# Substitutions in a 63-residue minibinder against the ribonuclease P protein component

The target is the ribonuclease P protein component from an actinomycete (Actinomycetota); the chain shown may be one domain of it.

Target sequence: MQKILRLTKKSDFQETYHKGMASKNKFMVLIALKKENSGKTRVGYSLSKRLGTAVERNRTKRLLREVFKSKETKVKRGYDILIVARLPIKGKSFVETRDALVDVLKRAGLEEI

Starting binder sequence: EPDYKSLRFTYKNRYYIMFYSDDEDPEIFVFIDSDDDPEFVEVESEEIFKVALKAAAEALKEQ

A model of the two together, with the target as the first chain:
């Protein structure tokens, strides 16, 4: 049982944004910073108001969190990850969101085999 | 699938990331620091595109 923790502190977001490795696909930008001395991965989410109403944005955020907790999604440990949702993710299903996340993780070299 | 490169730059006290490739238009995001949650917003401004292209040209000169 490996948990994906939540990245919540503003200073941690800023450090990840400034120092992290950036990767993207059409659905999201992924920025990842390796954290020395951590065996855990933390994920933060950025969903601009252009993605819809607050209800729609919360649905997308919840889907992303559920996909990260899914056993089909294997993420390397020891990273702070910032996920920036892009407009095309709006209204996508769990499976579509999972496939998008797996794709960007592969591009970033963060998929654990 | 194309390999994208990224370039960070600062303009008018805001932080940007541009993603670019050889033949595709660049895609630019700005980091907006807010009291609640930080936002990372896709940019559609021609002004910012021109700034990003200039920054990329300068970065290429240093390679």
């Amino acid at each position: 049982m490996q948990k994906i923790l939540r990245l919540t502190k503003k200073s941690d977001f800023q450090e990840t944004y400034h120092k992290g490795m950036a990767s993207k696909n059409k659905f999201m930008v992924l920025i990842a910073l390796k954290k020395e001395n951590s065996g855990k991965t933390r994920v933060g989410y950025s969903l601009s108001k252009r993605l819809g109403t607050a209800v729609e944005r919360n649905r997308t955020k919840r889907l992303l969190r559920e996909v990260f907790k899914s056993k089909e999604t294997k993420v390397k440990r020891g990273y702070d990850i910032l996920i920036v949702a892009r407009l095309p993710i709006k209204g996508k299903s769990f499976v579509e969101t999972r496939d998008a996340l797996v794709d960007v993780l592969k591009r970033a070299g963060l998929e654990e085999i | 699938e194309p390999d994208y490169k990224s370039l960070r730059f600062t303009y008018k006290n805001r932080y940007y990331i541009m993603f670019y490739s050889d033949d595709e238009d660049p895609e630019i995001f700005v980091f907006i620091d807010s009291d609640d949650d930080p936002e990372f917003v896709e940019v559609e401004s021609e002004e910012i595109f021109k700034v990003a292209l200039k920054a990329a040209a300068e970065a290429l000169k240093e390679q």

Both the structures and the binding outcomes below were computed from modeled complexes of the two chains, not measured.

## Strand 2 and its neighbors

The first round combined F19P + S34R + V41L + E42G. In the starting design, the binder's F19 lay on strand 2 against the target's A22, K24 and V29. E42, on strand 4, paired its charge with the target's R86 and made a backbone hydrogen bond to R50. S34 and V41 made only slight contact, with K10 and S48. This binder was predicted to bind more weakly than the baseline, so the start stayed in place. The model gave no trustworthy placement for the new side chains. Proline fits poorly inside a strand, which may have contributed, but four changes came together and none can be singled out.

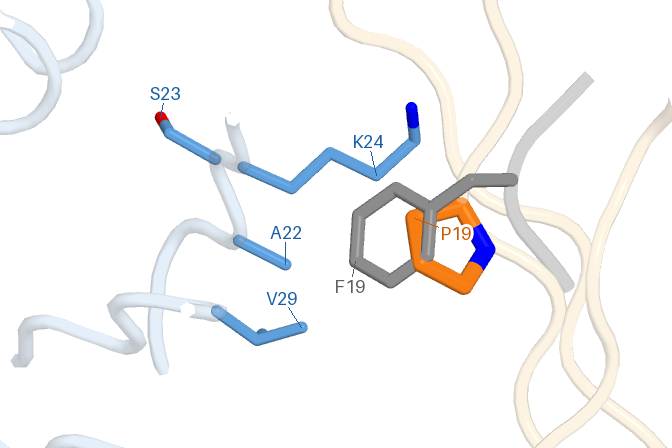
Close-up of F19P laid onto the earlier design's pose, with the old side chain gray, the new one orange and the target's A22, S23, K24 and V29 blue. Each close-up shows one of several predicted models, with close polar atoms joined by dashes; some don't hold up in repeat predictions, and the text doesn't count them.

The next round paired R8K + F31I. The side chain of R8, on strand 1, hydrogen-bonded to the backbone of the target's Y17 and G20, while F31, on strand 3, covered Q14 and Y17. Against the baseline, the pair was predicted to leave the binder essentially unchanged, and it was not carried forward. K8 kept the bond to G20 but lost the one to Y17, and I31 still covered Y17. Lysine keeps arginine's positive charge and isoleucine stays hydrophobic, which probably explains the small effect.

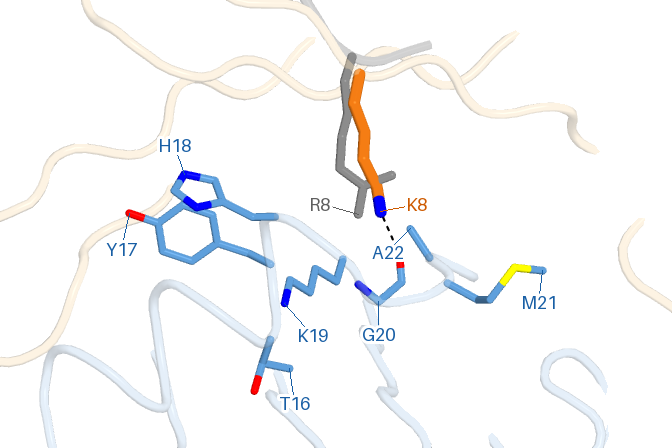
Close-up of R8K, with target residues including Y17, H18 and G20.

## The N-terminus and the charge on strand 3

D3E was tried alone. D3 sits in the N-terminal loop and had no lasting contact with the target. In silico, the longer acid should not alter affinity noticeably, and the baseline stood. E3 did form a salt bridge with the target's R107. A lone charge pair at the edge of an interface often gains little, because water already satisfies both partners; that may be the case here.

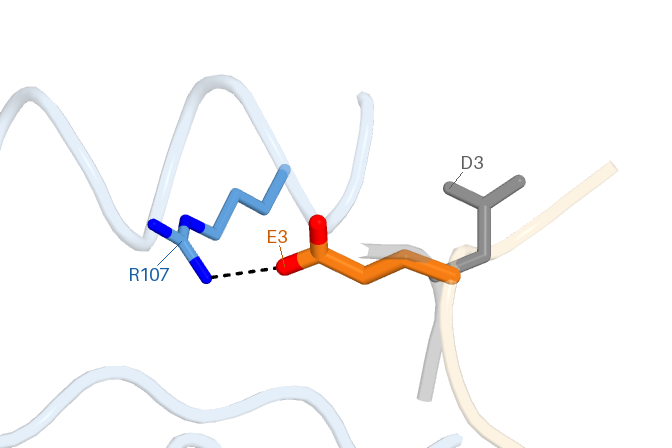
Close-up of D3E, with the target's R107.

Another round shortened two acids, E1D + E27D. E1 had no steady contact, whereas E27, on strand 3, formed salt bridges with the target's K24 and R86. According to the prediction, the pair made the binder no better or worse at holding the target, so neither change was kept. D27 preserved both salt bridges. D1 reached R107 but also sat near D103, a target residue of the same charge. The retained negative charge at position 27 is the likeliest reason so little moved.

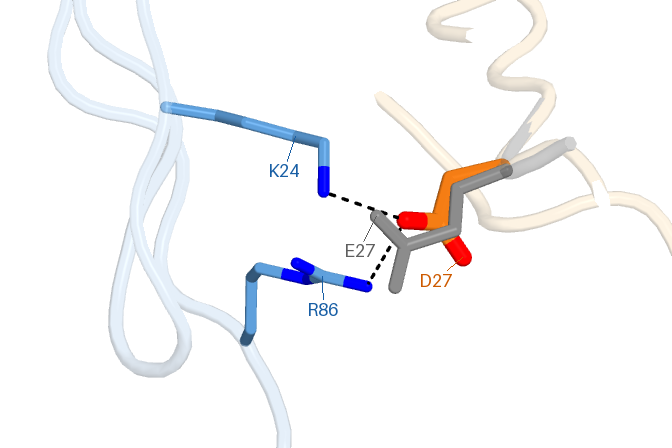
Close-up of E27D, with the target's K24 and R86.

## Strand 2, strand 3 and the surrounding loops

This round made four changes: E1M + F19H + D37F + E44L. F19 was the main contact among them, resting on A22, K24 and V29. D37 and E44, both in loops, only grazed the target's K61 and R50, and E1 touched nothing consistently. With all four in place, the binder's predicted affinity slipped, and the baseline was retained. No dependable pose came out for any of them. Histidine is more polar than phenylalanine and may suit F19's largely hydrophobic surroundings less well, but the set doesn't isolate it.

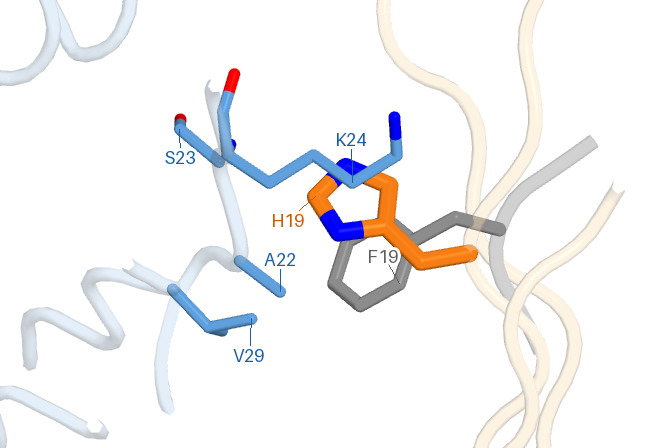
Close-up of F19H laid onto the earlier design's pose, with the target's A22, S23, K24 and V29.

S34K came next, on its own. S34, in the loop between strands 3 and 4, made slight contact with the target's K10. The binder with K34 should bind about as avidly as the baseline, by the prediction, and the serine stayed. The new lysine ended up near the target's K49, a like charge. Elsewhere, the binder's E39 gained contacts with S48 and the backbone of K49, and F40 reached L82. Those gains may have offset some repulsion.

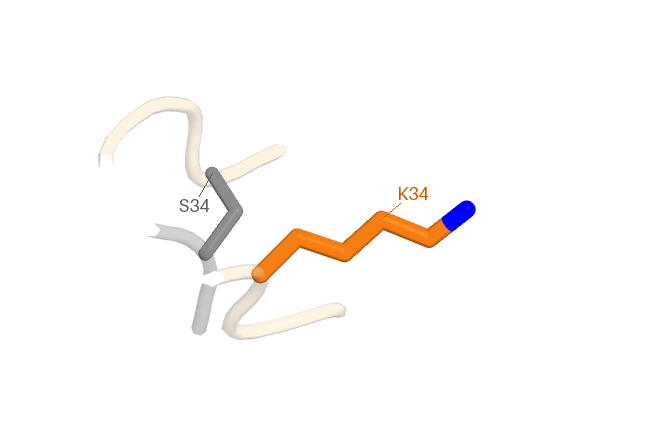
Close-up of S34K, with no target residue close enough to be drawn.

The following round took F19M + E27I + F31K + E44Y together. It replaced the strand 2 phenylalanine, the acid bridging K24 and R86, the aromatic ring over Q14 and Y17, and a loop acid that brushed R50. Predicted binding strength was about the same as the baseline's, and none of the four was adopted. M19 covered A22, S23, K24 and V29; I27 lay against K24 and R86 without a salt bridge; K31 still touched Y17. The binder's D33 lost its salt bridge with K10. Methionine is flexible and hydrophobic, so it probably fills much of phenylalanine's role.

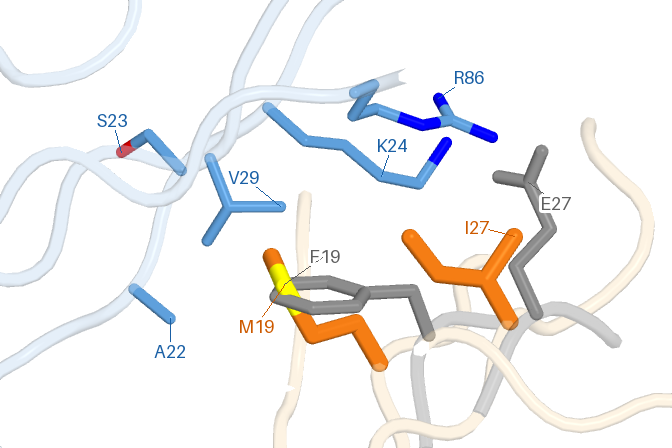
Close-up of F19M and E27I, with the target's A22, S23, K24, V29 and R86.

Y16V + E44Q followed. Y16, on strand 2, made a backbone hydrogen bond to the target's Y17, and E44 brushed R50. Against the baseline, this pair was also predicted to leave the binder no different overall, and the baseline carried on. V16 had no steady contact, Q44 brushed R50 and L87, and the binder's neighboring I17 now reached the target's I31. That new hydrophobic contact may have made up for the lost hydrogen bond.

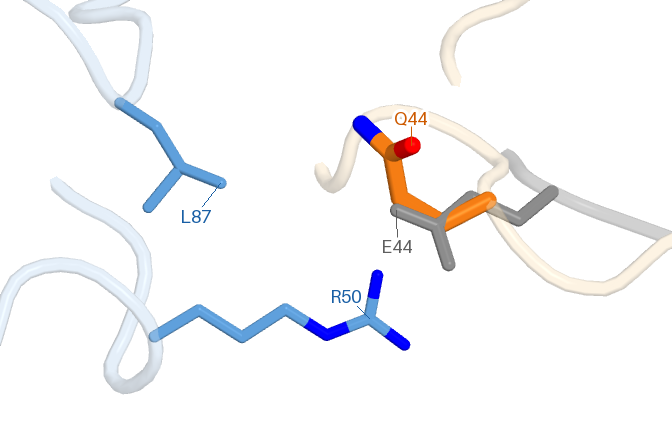
Close-up of E44Q, with the target's R50 and L87.

## Strand 4 and the Y17 patch

E39D was a single substitution on strand 4, where E39 lightly touched the target's S46 and S48. In silico, it should not change affinity to any clear degree, and the glutamate remained. D39 sat against S48. The two acids carry the same charge and differ only slightly in length, so a small effect is unsurprising.

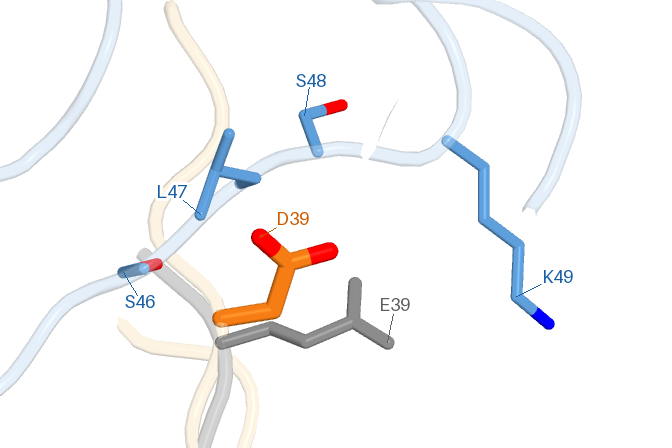
Close-up of E39D, with the target's S46, L47, S48 and K49.

Y15L + F31V changed two residues near the target's Y17. Y15, on strand 2, made a backbone hydrogen bond to Y17 and lay against Y17 and H18; F31 covered Q14 and Y17. According to the prediction, the binder held the target about as well as before, and the pair was set aside. L15 kept its side-chain contacts but not the backbone bond, while V31 kept Y17 and lost Q14. Both replacements are hydrophobic, which is probably enough to preserve contact with this patch.

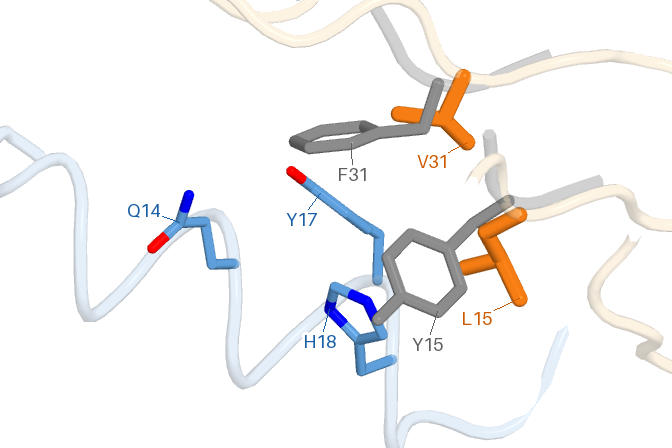
Close-up of Y15L and F31V, with the target's Q14, Y17 and H18.

## Strand 3, facing V29 and R86

E27Y + E42D altered two acids that both formed salt bridges with the target's R86; E27 also paired with K24, and E42 made a backbone hydrogen bond to R50. Predicted affinity slipped with this pair, so both glutamates stayed. The new residues had no reliable placement. Loss of charge at position 27 isn't a sufficient explanation, since I27 had been tolerated within an earlier set. The model doesn't show which change did the harm.

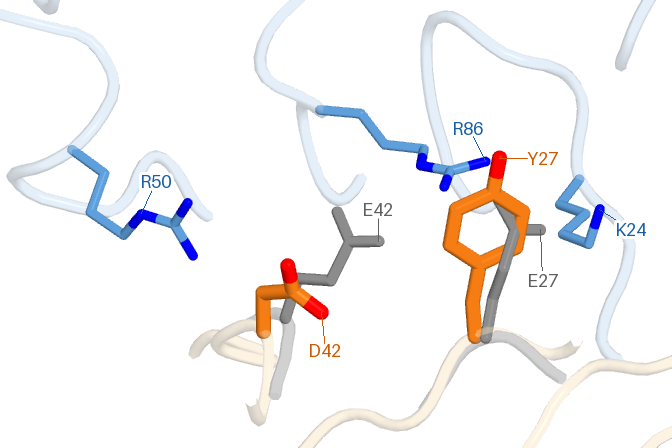
Close-up of E42D and E27Y laid onto the earlier design's pose, with the target's K24, R50 and R86.

E1L + F29H + F31T + E39N was another four-part round. F29, on strand 3, lay against the target's V29 and R86; F31 covered Q14 and Y17; E39 lightly touched S46 and S48; E1 had no steady contact. The combination should bind less avidly than the baseline, by the prediction, and was dropped. Its contacts could not be placed with confidence. Two aromatic residues became smaller, more polar ones, a plausible cause, though the round can't separate them.

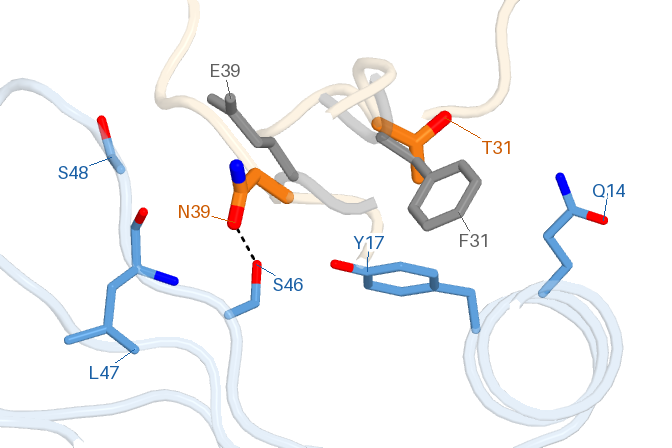
Close-up of E39N and F31T, with the target's Q14, Y17, S46, L47 and S48.

F29H was then tested alone, at the same contact with V29 and R86. It was predicted to bind more weakly than the baseline, which kept its phenylalanine. This time the loss belongs to one substitution, although the model offered no firm pose to explain it. Histidine is smaller and more polar than phenylalanine, so it probably makes a poorer partner for the target's V29.

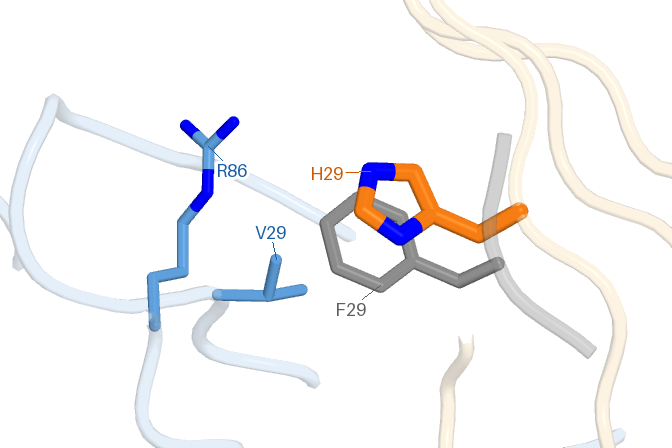
Close-up of F29H, with the target's V29 and R86.

## The middle of strand 2

I17L was a single change on strand 2, where the binder's I17 made only light contact with the target's Y17. Against the baseline, it was predicted to give a better binder, and L17 was carried forward. The leucine settled against the target's A22. The two side chains are equally greasy but differently branched, so the gain probably reflects shape more than added hydrophobicity.

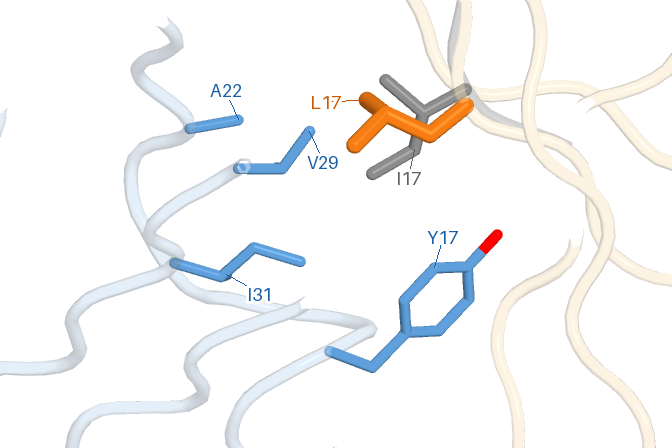
Close-up of I17L, with the target's Y17, A22, V29 and I31.

On that new baseline came F19I + F29L + D37I + E42P. F19 now covered A22, S23, K24 and V29, F29 still met V29 and R86, E42 kept its bonds to R50 and R86, and D37 had no steady contact. In silico, the set should lower affinity, so the baseline with L17 stood. No convincing pose emerged. Both phenylalanines gave way to smaller side chains without rings, which may have thinned the contact, but E42P could equally have done the damage.

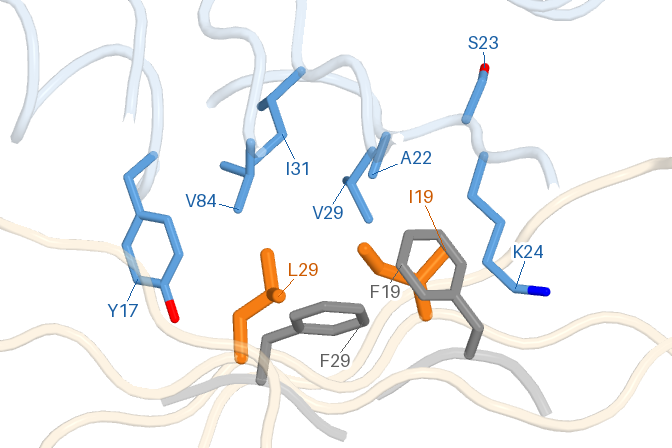
Close-up of F19I and F29L, with target residues including A22, K24, V29 and I31.

## The loop into strand 4

D3E + S34D + D35G + F40I came next. Positions 3, 34 and 35 had no steady contact, while F40, on strand 4, lay against the target's Y17, I31 and V84 and made a backbone hydrogen bond to S46. According to the prediction, the set made the binder better at holding the target, and all four became part of the baseline. I40 kept Y17, V84 and the S46 bond, and G35 gained a backbone hydrogen bond to K10. E3 and D34 still touched nothing consistently. Isoleucine keeps position 40 hydrophobic, but the credit can't be divided among the four.

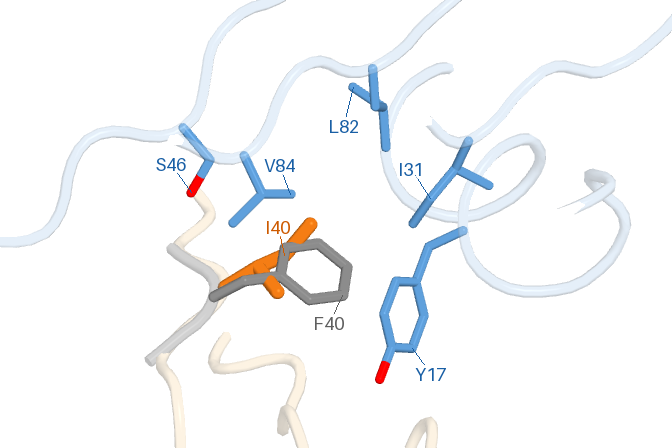
Close-up of F40I, with the target's Y17, I31, S46, L82 and V84.

## Strand 1 and the R8 contact

The next round was E1N + R8N + G35S + E42R. By now E1 had a salt bridge with K24 and contact with R107. R8's side chain hydrogen-bonded to the backbone of Y17, H18 and G20, G35 bonded to K10 through its backbone, and E42 paired with R86. Predicted affinity fell sharply with these changes, and the baseline held. N8 kept only the bond to H18, S35 kept the one to K10, and N1 and R42 had no steady contact. R42 places a positive charge where an acid had faced the target's R86, so repulsion may be part of the loss.

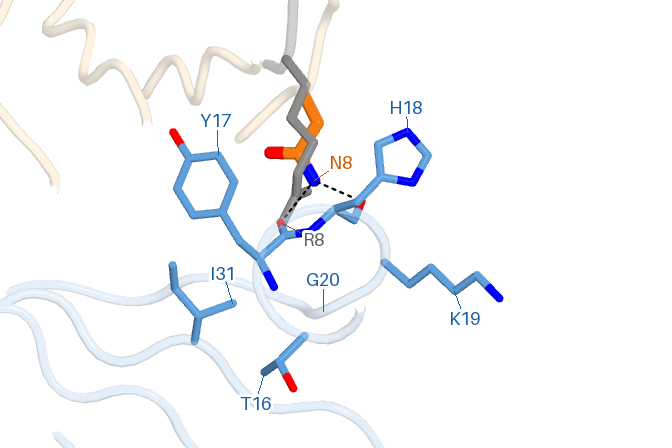
Close-up of R8N, with target residues including Y17, H18 and G20.

R8D + E39M changed the same arginine along with E39, which now touched S48 and hydrogen-bonded to the backbone of K49. This binder should hold the target far less avidly than the baseline, by the prediction, and it was discarded. D8 made no steady contact, and M39 kept only S48. Aspartate is shorter and carries the opposite charge, so it is a poor stand-in for arginine's contacts, though E39M may share the blame.

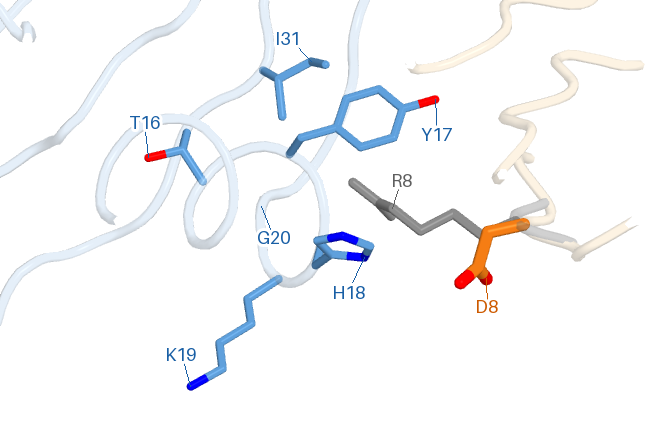
Close-up of R8D, with target residues including Y17, H18 and G20.

## Position 31 and the helix

F31I + A55L paired a strand 3 contact with a helix position. F31 covered the target's F13, Q14 and Y17; A55 touched nothing on the target. The pair was predicted to bind more strongly than the baseline and was carried forward. I31 kept F13 and Y17, the binder's D33 gained a hydrogen bond to Q14, and L55 made no target contact. The contacts don't show which substitution helped; any benefit from L55 would have to be indirect.

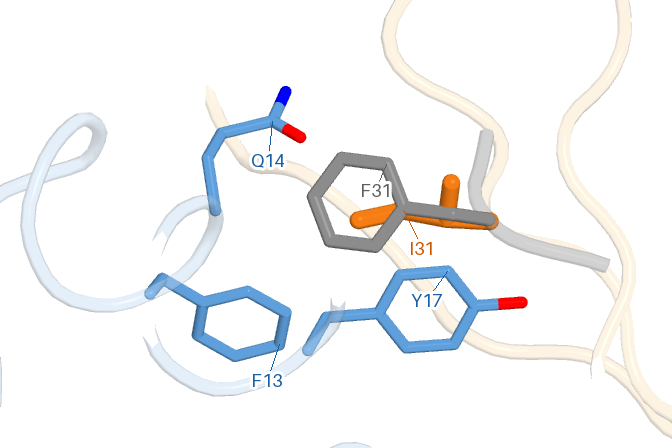
Close-up of F31I, with the target's F13, Q14 and Y17.

That last version is the overall best, predicted to bind far more strongly than the start. It carries D3E, I17L, F31I, S34D, D35G, F40I and A55L.

Final binder sequence: EPEYKSLRFTYKNRYYLMFYSDDEDPEIFVIIDDGDDPEIVEVESEEIFKVALKLAAEALKEQ

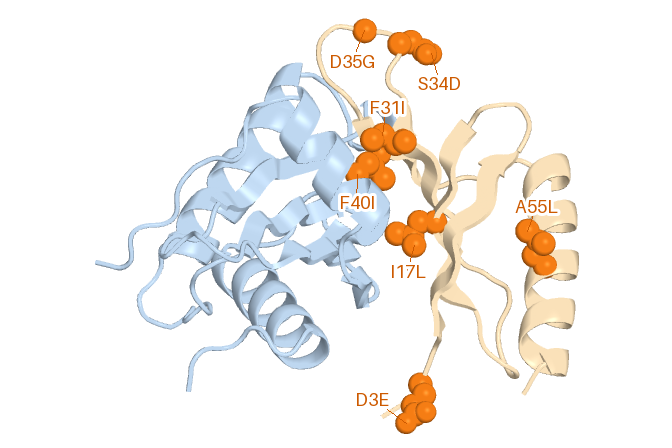
The whole final complex, with the target pale blue, the binder pale orange and the side chains that differ from the start shown as orange spheres.

## What this target wants from a binder

The predictions favor a binder that sets hydrophobic side chains against the target's F13, Y17, A22, V29, I31 and V84, and acids against its lysines and arginines.

Position 29 is the clearest case: keep phenylalanine, since histidine alone weakened predicted binding. Position 17 favors leucine over isoleucine, also on the strength of a single change. Position 19 appears to want a sizeable hydrophobic residue. Methionine was tolerated within a set, while proline, histidine and isoleucine appeared only in sets that lost.

Positions 31 and 40 can take isoleucine, though both gains came in company. Position 31 looks forgiving, as valine and even lysine sat in sets that broke even.

At position 8, keep a positive charge. Lysine passed alongside another change, while asparagine and aspartate belonged to the two steepest predicted losses. At position 42, keep glutamate facing R86: glycine, aspartate, proline and arginine all featured in losing sets, though never alone. Position 27 is less strict, with aspartate and isoleucine both tolerated in combination.

Above all, avoid polar replacements at F29, and be wary of adding positive charge opposite the target's basic residues. S34K did no clear harm, so that second caution is a leaning rather than a rule.